# Fitting an antibody to a charged helical surface

A surface that mixes acidic, basic and hydrophobic side chains poses a chemical problem: a binder must cover the nonpolar patches while replacing the water it strips from nearby charges. Here that surface belongs to a four-helix bundle protein from Chitinophagaceae, and the binder is an antibody Fv. All structures and binding effects are computed, not measured.

Target: MFLKLNHQKLDVYDASQRLVFECYKLCKSLPPEERFGMISQVRRAALSIHLNISEGASRKSQTERKRYYEIARGSIVELDASLDVANSLNYIRKEDISDLGKAIIRCFQILSGLMR

Starting antibody: VH: EVQLQQSGPELVQPGASVKISCKTSGYPFELFLVHWVKQSHGKSLEWIGGIIAASGETSYKQSFKDKATLTVDKSSSTAYMELNSLTSEDSAVYYCATIGFLYWGQGTLVTVSA VL: DILLTQSPAILSVSPGERVSFSCRASQSIDFRLHWFQQRINGSPRLLIEYANMLVSGIPSRFSGSGSGTDFTLTINSVESEDIADYYCQQSFTDTRTFGSGTKLEIK

This is the structural model for those sequences.
């Protein structure tokens, strides 16, 4: 069970789940015409973060774990950039996604700590 | 809207088993971990364990490994906790929670009496 | 398991006063400390995640601070609806643990 490889695995798993939840909540506010564009990109980034965290947590080697955590952290950066685009298109306002912003920051911080 | 609806109160005899349900709605159940928490009267909250809905993989606090069994039914978006070999020490309110403890069920009172 | 010590066990304050709840961890848990409110006959409610991140829908009078071993929940102007028990929880280890709680009373 990948939850047993690192005593902090449940924390990063829960943090990534909160991030996924906030992303899915965001997607409900995006226009339907973005289903195959912005919505698809946000959902893919969210799943990439979660899957790479899950994959890293299952690895025995610290070097391999760090590799997957780096990929997850990169996907968080991509997600944050996608939010810039959504804001520029007036699909969202910063005050309406403060929970998502907090989830991004914390998930990024936890992953950075796990990679040291 | 995310909702966790737990099964009703249970009055049971020592030595029996009880199975508590936590029916979820309003979110993609398979993506999330479901946590279970015990609260004895006048006492703090105690984490029992968690289950990943997609895989059924579980993690338990050591003291609950032989007491509690966590399962899910994906088709009904329902998580379950079975408590076995009940004693008076198991009398408590039991909660389910999900999305990192953001959403909680209403609690299920279990009373073990002779 | 990581021990979380909450103090005091009971806080008794007047409406409008500032109140602070203390939670001390037996070892460093970095920023992985969360705060819950539980009103009588209610389920726990998440107030603050990761030491200082206020949850959406929670009044702005609530705030959290601290890192490492010493954490504080603050209500800057207590209201009657804040009568509840308050618990801290750590997520640094897979075995989540909760503090013993602080009861807030309003006079």
């Amino acid at each position: 069970m990948f939850l047993k490889l690192n005593h902090q695995k449940l924390d990063v798993y829960d943090a990534s789940q909160r991030l996924v939840f906030e992303c899915y909540k965001l997607c409900k506010s995006l226009p339907p015409e973005e289903r195959f564009g912005m919505i698809s990109q946000v959902r893919r980034a969210a799943l990439s973060i979660h899957l790479n965290i899950s994959e890293g947590a299952s690895r025995k080697s610290q070097t391999e774990r760090k590799r997957y955590y780096e990929i997850a952290r990169g996907s968080i950066v991509e997600l944050d950039a996608s939010l810039d685009v959504a804001n520029s298109l007036n699909y969202i306002r910063k005050e309406d996604i403060s929970d998502l912003g907090k989830a991004i920051i914390r998930c990024f911080q936890i992953l950075s700590g796990l990679m040291r | 809207e995310v909702q966790l609806q737990q099964s009703g109160p249970e009055l049971v005899q020592p030595g029996a088993s009880v199975k508590i349900s936590c029916k979820t709605s309003g979110y993609p159940f398979e993506l999330f971990l479901v946590h279970w928490v015990k609260q004895s009267h006048g006492k703090s909250l105690e984490w029992i364990g968690g289950i990943i809905a997609a895989s059924g993989e579980t993690s338990y606090k050591q003291s609950f490994k032989d007491k509690a069994t966590l399962t899910v039914d994906k088709s009904s978006s329902t998580a379950y906790m079975e408590l076995n070999s009940l004693t008076s020490e198991d009398s408590a309110v039991y909660y389910c929670a999900t999305i990192g403890f953001l959403y909680w069920g209403q609690g299920t009172l279990v009373t073990v009496s002779a | 398991d990581i021990l979380l010590t909450q103090s005091p066990a009971i806080l008794s304050v007047s409406p409008g006063e500032r109140v602070s709840f203390s939670c001390r961890a037996s070892q460093s848990i970095d920023f992985r400390l969360h705060w819950f409110q539980q009103r009588i006959n209610g389920s726990p409610r998440l107030l603050i995640e990761y030491a200082n991140m206020l949850v959406s829908g929670i009044p702005s009078r609530f705030s959290g601070s601290g890192s490492g071993t010493d954490f504080t929940l603050t209500i800057n102007s207590v209201e009657s609806e804040d009568i509840a028990d308050y618990y801290c929880q750590q997520s640094f280890t897979d075995t989540r643990t909760f503090g013993s709680g602080t009861k807030l009373e309003i006079k």

Numbering is sequential along each chain. Antibody residues are labelled heavy or light, and all others belong to the target.

## Round 1: heavy T58D, light D94H

Heavy Thr58 has no steady contact, while light Asp94 packs against His7 and Leu10 and hydrogen-bonds to their backbones. Predicted binding after these mutations is on par with that of the starting design, which is retained. Light His94 keeps only the Leu10 packing, and heavy Asp58 grazes Lys4. New contacts from heavy Ser55 and Glu57 to the target's N-terminus may offset the lost bonds.

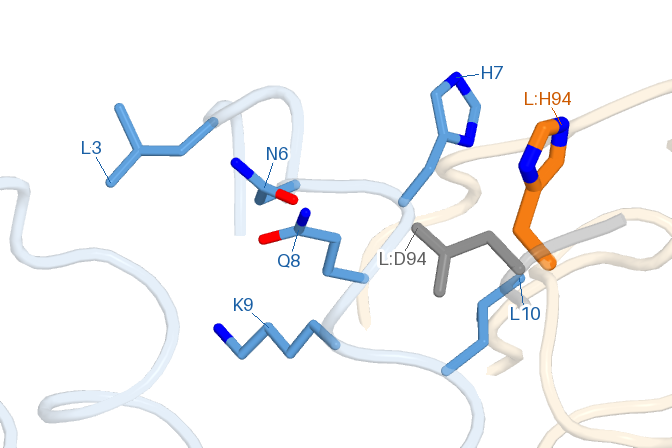
Light D94H near His7 and Leu10, with the old side chain gray, the new one orange and target residues blue. The close-ups each come from a single predicted structure, whose polar contacts are dashed; the text counts only contacts that most of the models share.

## Round 2: light R32Y, light N52A

Light Arg32 forms a salt bridge with Asp11, and light Asn52 hydrogen-bonds to Arg106. This variant is predicted to be the stronger binder and becomes the best design so far. Light Tyr32 hydrogen-bonds to Gln8 and packs against Gln8, Asp11 and Ile110, whereas light Ala52 makes no steady contact. The ring's broader fit plausibly outweighs the lost salt bridge, although neither mutation is tested alone.

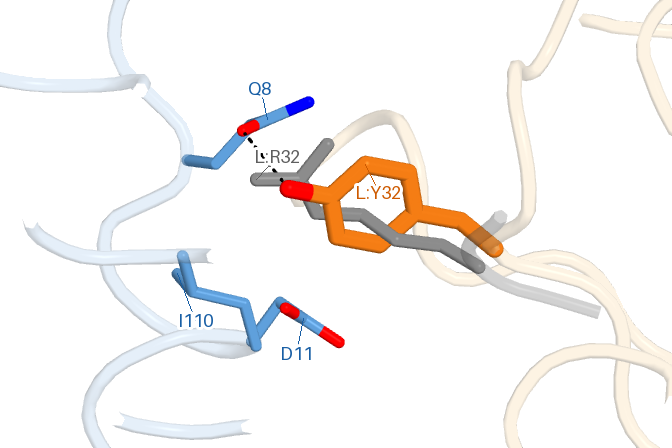
Light R32Y beside Gln8, Asp11 and Ile110.

## Round 3: heavy I99F, heavy F101Y, light Y32R

Heavy Ile99 packs against Gln17, Arg18 and Phe21, heavy Phe101 skims Asp14, and light Tyr32 spans Gln8, Asp11 and Ile110. With these mutations, the modelled complex seems more loosely bound. Heavy Phe99 retains only Phe21, and heavy Tyr101 has no steady partner. Light Arg32 regains its salt bridge, which apparently cannot repay the packing lost on both chains.

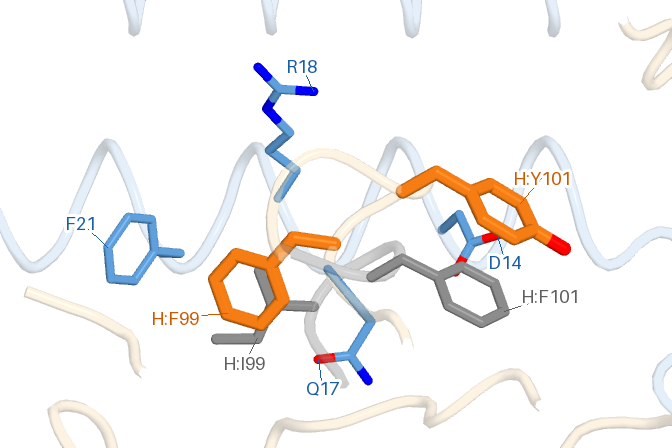
Heavy I99F and F101Y with Asp14, Gln17, Arg18 and Phe21.

## Round 4: light Y50F, light S91L

Light Tyr50 and Ser91 both hydrogen-bond to Asp11, and the tyrosine also lies against Arg106 and Ile110. Predicted binding is far worse than that of the best design so far. Light Phe50 contacts only Arg106, and light Leu91 merely brushes Asp11 and Asp14. Removing both hydroxyls probably leaves the Asp11 carboxylate short of hydrogen-bond donors.

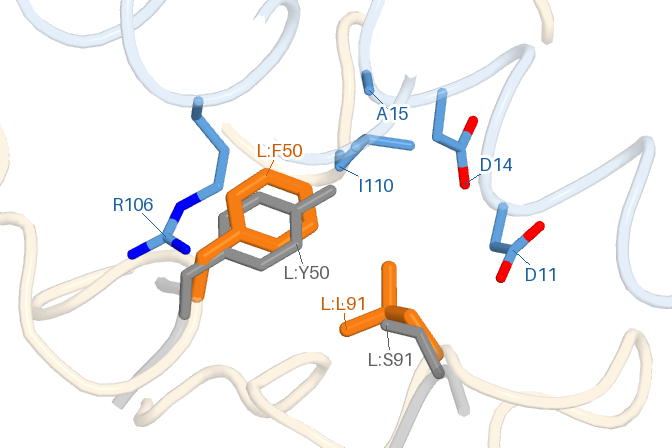
Light Y50F and S91L around Asp11, Asp14, Arg106 and Ile110.

## Round 5: heavy E30D, light S91D

Heavy Glu30 hardly reaches Tyr13, whereas light Ser91 bonds to Asp11. The variant is expected to be a much weaker binder. It has no reliable modelled pose, but repulsion between light Asp91 and the target's Asp11 and Asp14 is a likely cause.

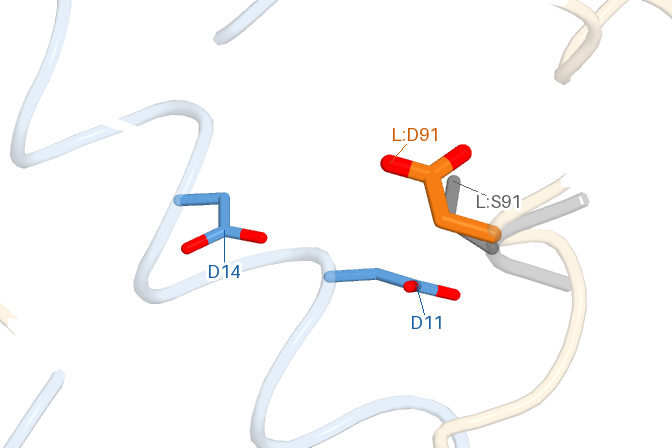
Light S91D with Asp11 and Asp14.

## Round 6: light F31L, light Y50F, light S56D

Light Phe31 and Tyr50 rest on Arg106 and Ile110, the tyrosine also bonds to Asp11, and light Ser56 hydrogen-bonds to Asp99. The complex is predicted to be far more loosely bound. No dependable pose emerges. Losing a donor to Asp11, shrinking light residue 31 and placing an acid near Asp99 could each contribute.

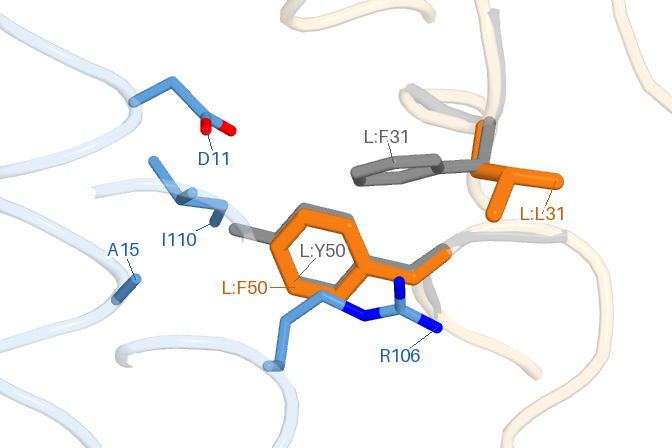
Light Y50F and F31L near Asp11, Arg106 and Ile110, with the variant laid onto the earlier pose.

## Round 7: heavy E57T, heavy Y103F, light S91Y

Heavy Glu57 pairs with Lys9, heavy Tyr103 packs against Phe21, and light Ser91 bonds to Asp11. Computed binding is much worse than that of the best design so far. Heavy Phe103 keeps its packing, but heavy Thr57 loses the salt bridge and light Tyr91 scarcely meets Asp11. Light Tyr32 also loses Gln8 and Ile110, suggesting that a bulky residue at light 91 disturbs its neighbours even when it carries a hydroxyl.

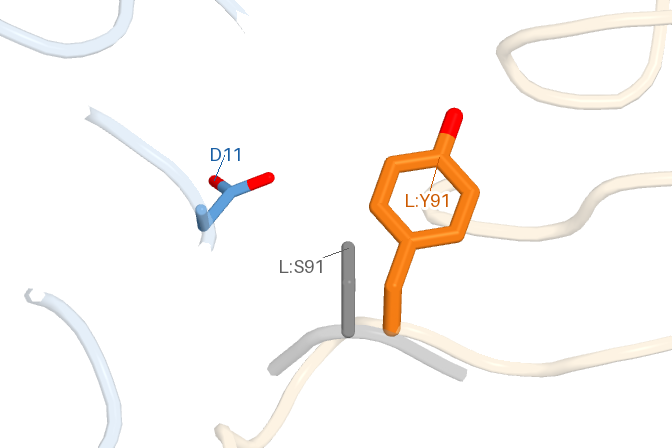
Light S91Y beside Asp11.

## Round 8: heavy I99L, light Y32F, light D94F

Heavy Ile99 bonds through its backbone to Gln17, light Tyr32 bonds to Gln8, and light Asp94 now bonds to the backbone of Lys9 and Leu10. The variant is predicted to be the weaker binder by a wide margin. Much of the packing survives, but these hydrogen bonds all disappear, as does the salt bridge from heavy Glu57 to Lys9. The combined polar losses are the likely cause, since replacing light Asp94 is tolerated in round 1.

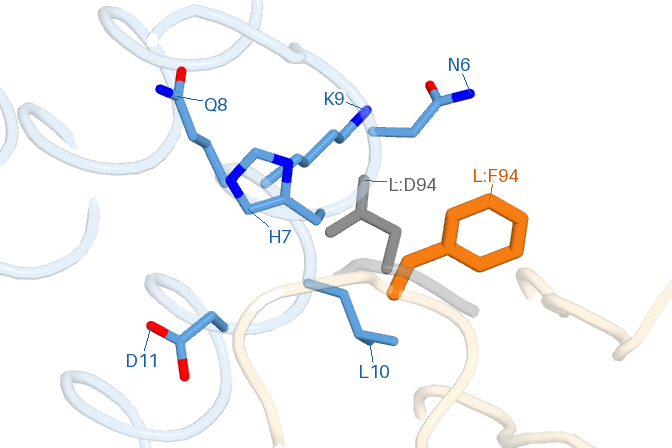
Light D94F beside Gln8, Lys9 and Leu10.

## Round 9: heavy I99F, light Y50E, light S91E

Heavy Ile99 lies against Gln17, Arg18 and Phe21, while light Tyr50 and Ser91 share Asp11. The modelled complex seems far more loosely bound. Its pose is too uncertain to interpret, but two glutamates in place of hydroxyls would be expected to repel Asp11.

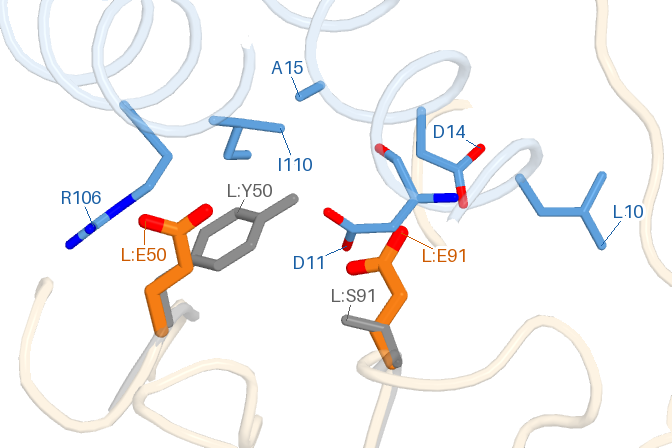
Light Y50E and S91E near Asp11, Asp14 and Arg106, with the variant laid onto the earlier pose.

## Round 10: heavy I52F, light F31Y

Heavy Ile52 packs against Tyr13, and light Phe31 against Arg106 and Ile110. Predicted binding falls far below that of the best design so far. Heavy Phe52 keeps Tyr13 and adds His50, while light Tyr31 loses Ile110. Heavy Leu31 and Ile99 lose their backbone bonds to Gln17, so the larger side chains may unseat the heavy-chain loops.

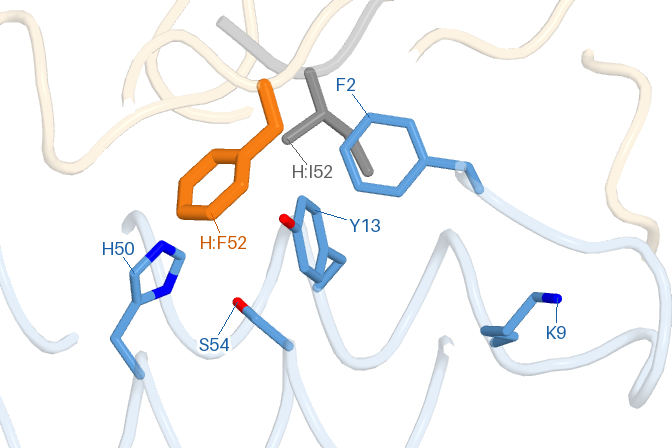
Heavy I52F with Tyr13 and His50.

## Round 11: heavy L33I, light Y50D

Heavy Leu33 covers Leu10 and Tyr13, and light Tyr50 spans Asp11, Arg106 and Ile110. This variant is computed to be a far weaker binder. Heavy Ile33 trades Leu10 for Gln17. Light Asp50 forms a salt bridge with Arg106 but gives up Asp11 and Ile110, and light Tyr32 loses Gln8 and Ile110. One ion pair seems a poor substitute for this network.

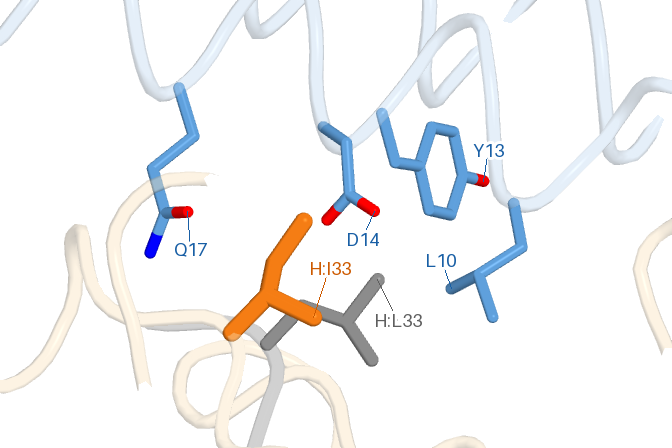
Heavy L33I among Leu10, Tyr13 and Gln17.

## Round 12: heavy I52F, heavy F101H

Heavy Ile52 rests on Tyr13, and heavy Phe101 only grazes Asp14. With these mutations, the complex is predicted to be more loosely bound. The pose shifts: heavy Phe52 still meets Tyr13, but heavy Leu33 no longer does, and heavy His101 has no steady contact. As in round 10, the ring at heavy 52 may be too bulky.

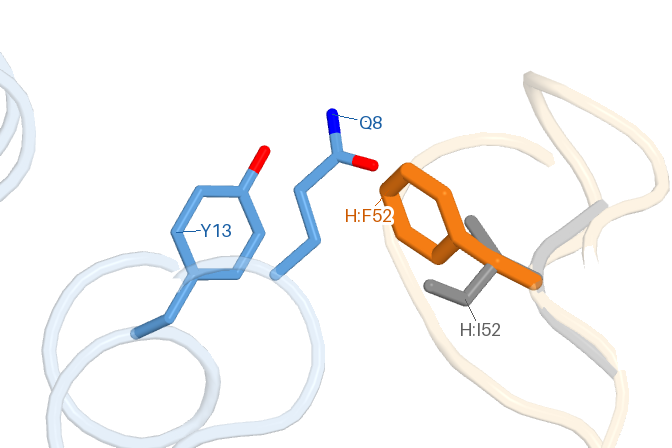
Heavy I52F with Gln8 and Tyr13, the old binder laid onto the new pose.

## Round 13: heavy L33I, heavy Y103R, light F31I

Heavy Leu33 packs against Leu10 and Tyr13, heavy Tyr103 against Phe21, and light Phe31 against Arg106 and Ile110. Predicted binding is worse than that of the best design so far. Heavy Ile33 again exchanges Leu10 for Gln17, while heavy Arg103 and light Ile31 only skim Phe21 and Arg106, respectively. Reduced hydrophobic cover probably explains the decline.

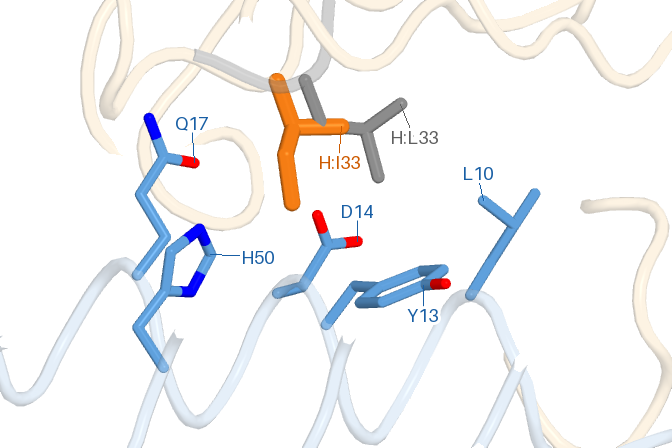
Heavy L33I with Leu10, Tyr13 and Gln17.

## Round 14: heavy F32Q, light M53E, light T95S

Heavy Phe32 brushes Tyr13 and Gln17, light Met53 lies against Lys102 and Arg106, and light Thr95 has no steady contact. The variant is predicted to be the stronger binder and becomes the best design so far. Light Glu53 forms a salt bridge with Arg106, while heavy Gln32 and light Ser95 contribute little directly. Light Arg96 also gains a salt bridge with Asp11. Better charge pairing is a plausible explanation, though no mutation is isolated.

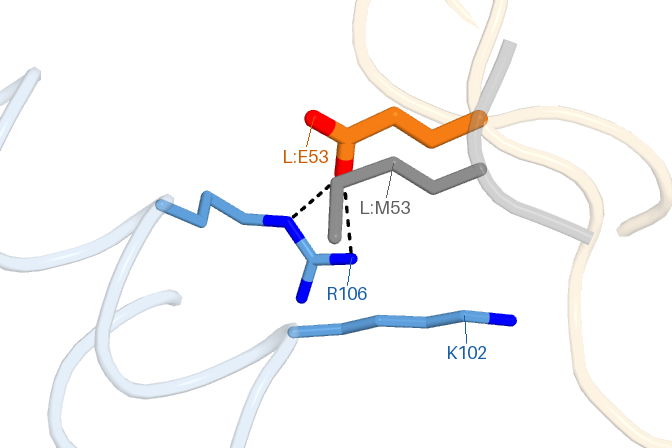
Light M53E beside Lys102 and Arg106.

## Round 15: heavy G100V, heavy Y103I

Heavy Gly100 lightly touches Asp14 and Gln17, and heavy Tyr103 packs against Phe21. With these mutations, the modelled complex seems more loosely bound. Heavy Val100 presses a nonpolar group against Asp14, and heavy Ile103 loses Phe21. Heavy Leu102 also loses Arg18, which suggests crowding in this loop.

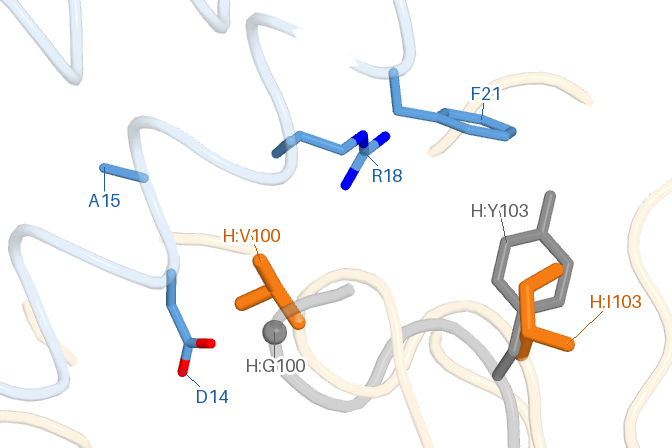
Heavy G100V and Y103I with Asp14, Arg18 and Phe21.

## The final design

The best design overall comes from round 14 and carries heavy F32Q with light R32Y, N52A, M53E and T95S. It is predicted to bind far better than the starting antibody, with moderate confidence in the modelled interface.

Final antibody: VH: EVQLQQSGPELVQPGASVKISCKTSGYPFELQLVHWVKQSHGKSLEWIGGIIAASGETSYKQSFKDKATLTVDKSSSTAYMELNSLTSEDSAVYYCATIGFLYWGQGTLVTVSA VL: DILLTQSPAILSVSPGERVSFSCRASQSIDFYLHWFQQRINGSPRLLIEYAAELVSGIPSRFSGSGSGTDFTLTINSVESEDIADYYCQQSFTDSRTFGSGTKLEIK

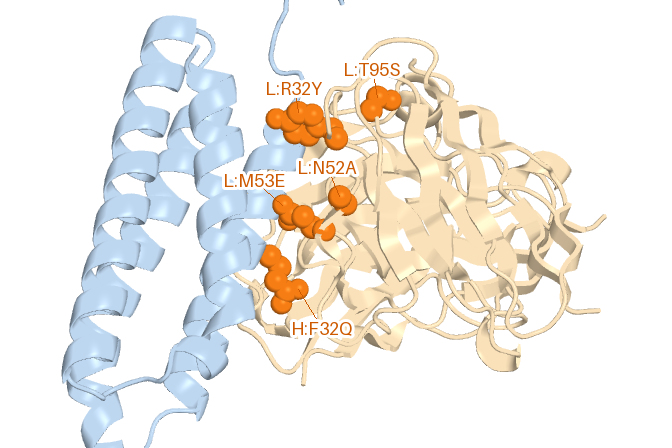
The final complex, with the target pale blue, the binder pale orange and mutated side chains as orange spheres.

## What this target asks of a binder

The predictions favor hydrogen-bond donors and positive charge around Asp11 and Asp14: tyrosine at light 50, a small serine at light 91, arginine at light 96 and histidine at heavy 35. Every variant that alters light 50 or 91 is predicted to bind far worse, although each carries other mutations. Tyrosine at light 32 extends this core to Gln8 and Ile110. Acids fit opposite the target's bases, with light Glu53 at Arg106, light Glu49 at Arg18 and heavy Glu57 at Lys9.

On the hydrophobic side, the predictions favor heavy Leu33 and Ile52 around Leu10 and Tyr13, heavy Ile99 across Gln17, Arg18 and Phe21, and an aromatic ring at heavy 103 against Phe21. They argue against acids facing Asp11, added bulk at light 91 or heavy 52 and 100, and salt bridges gained at the expense of a well-packed tyrosine.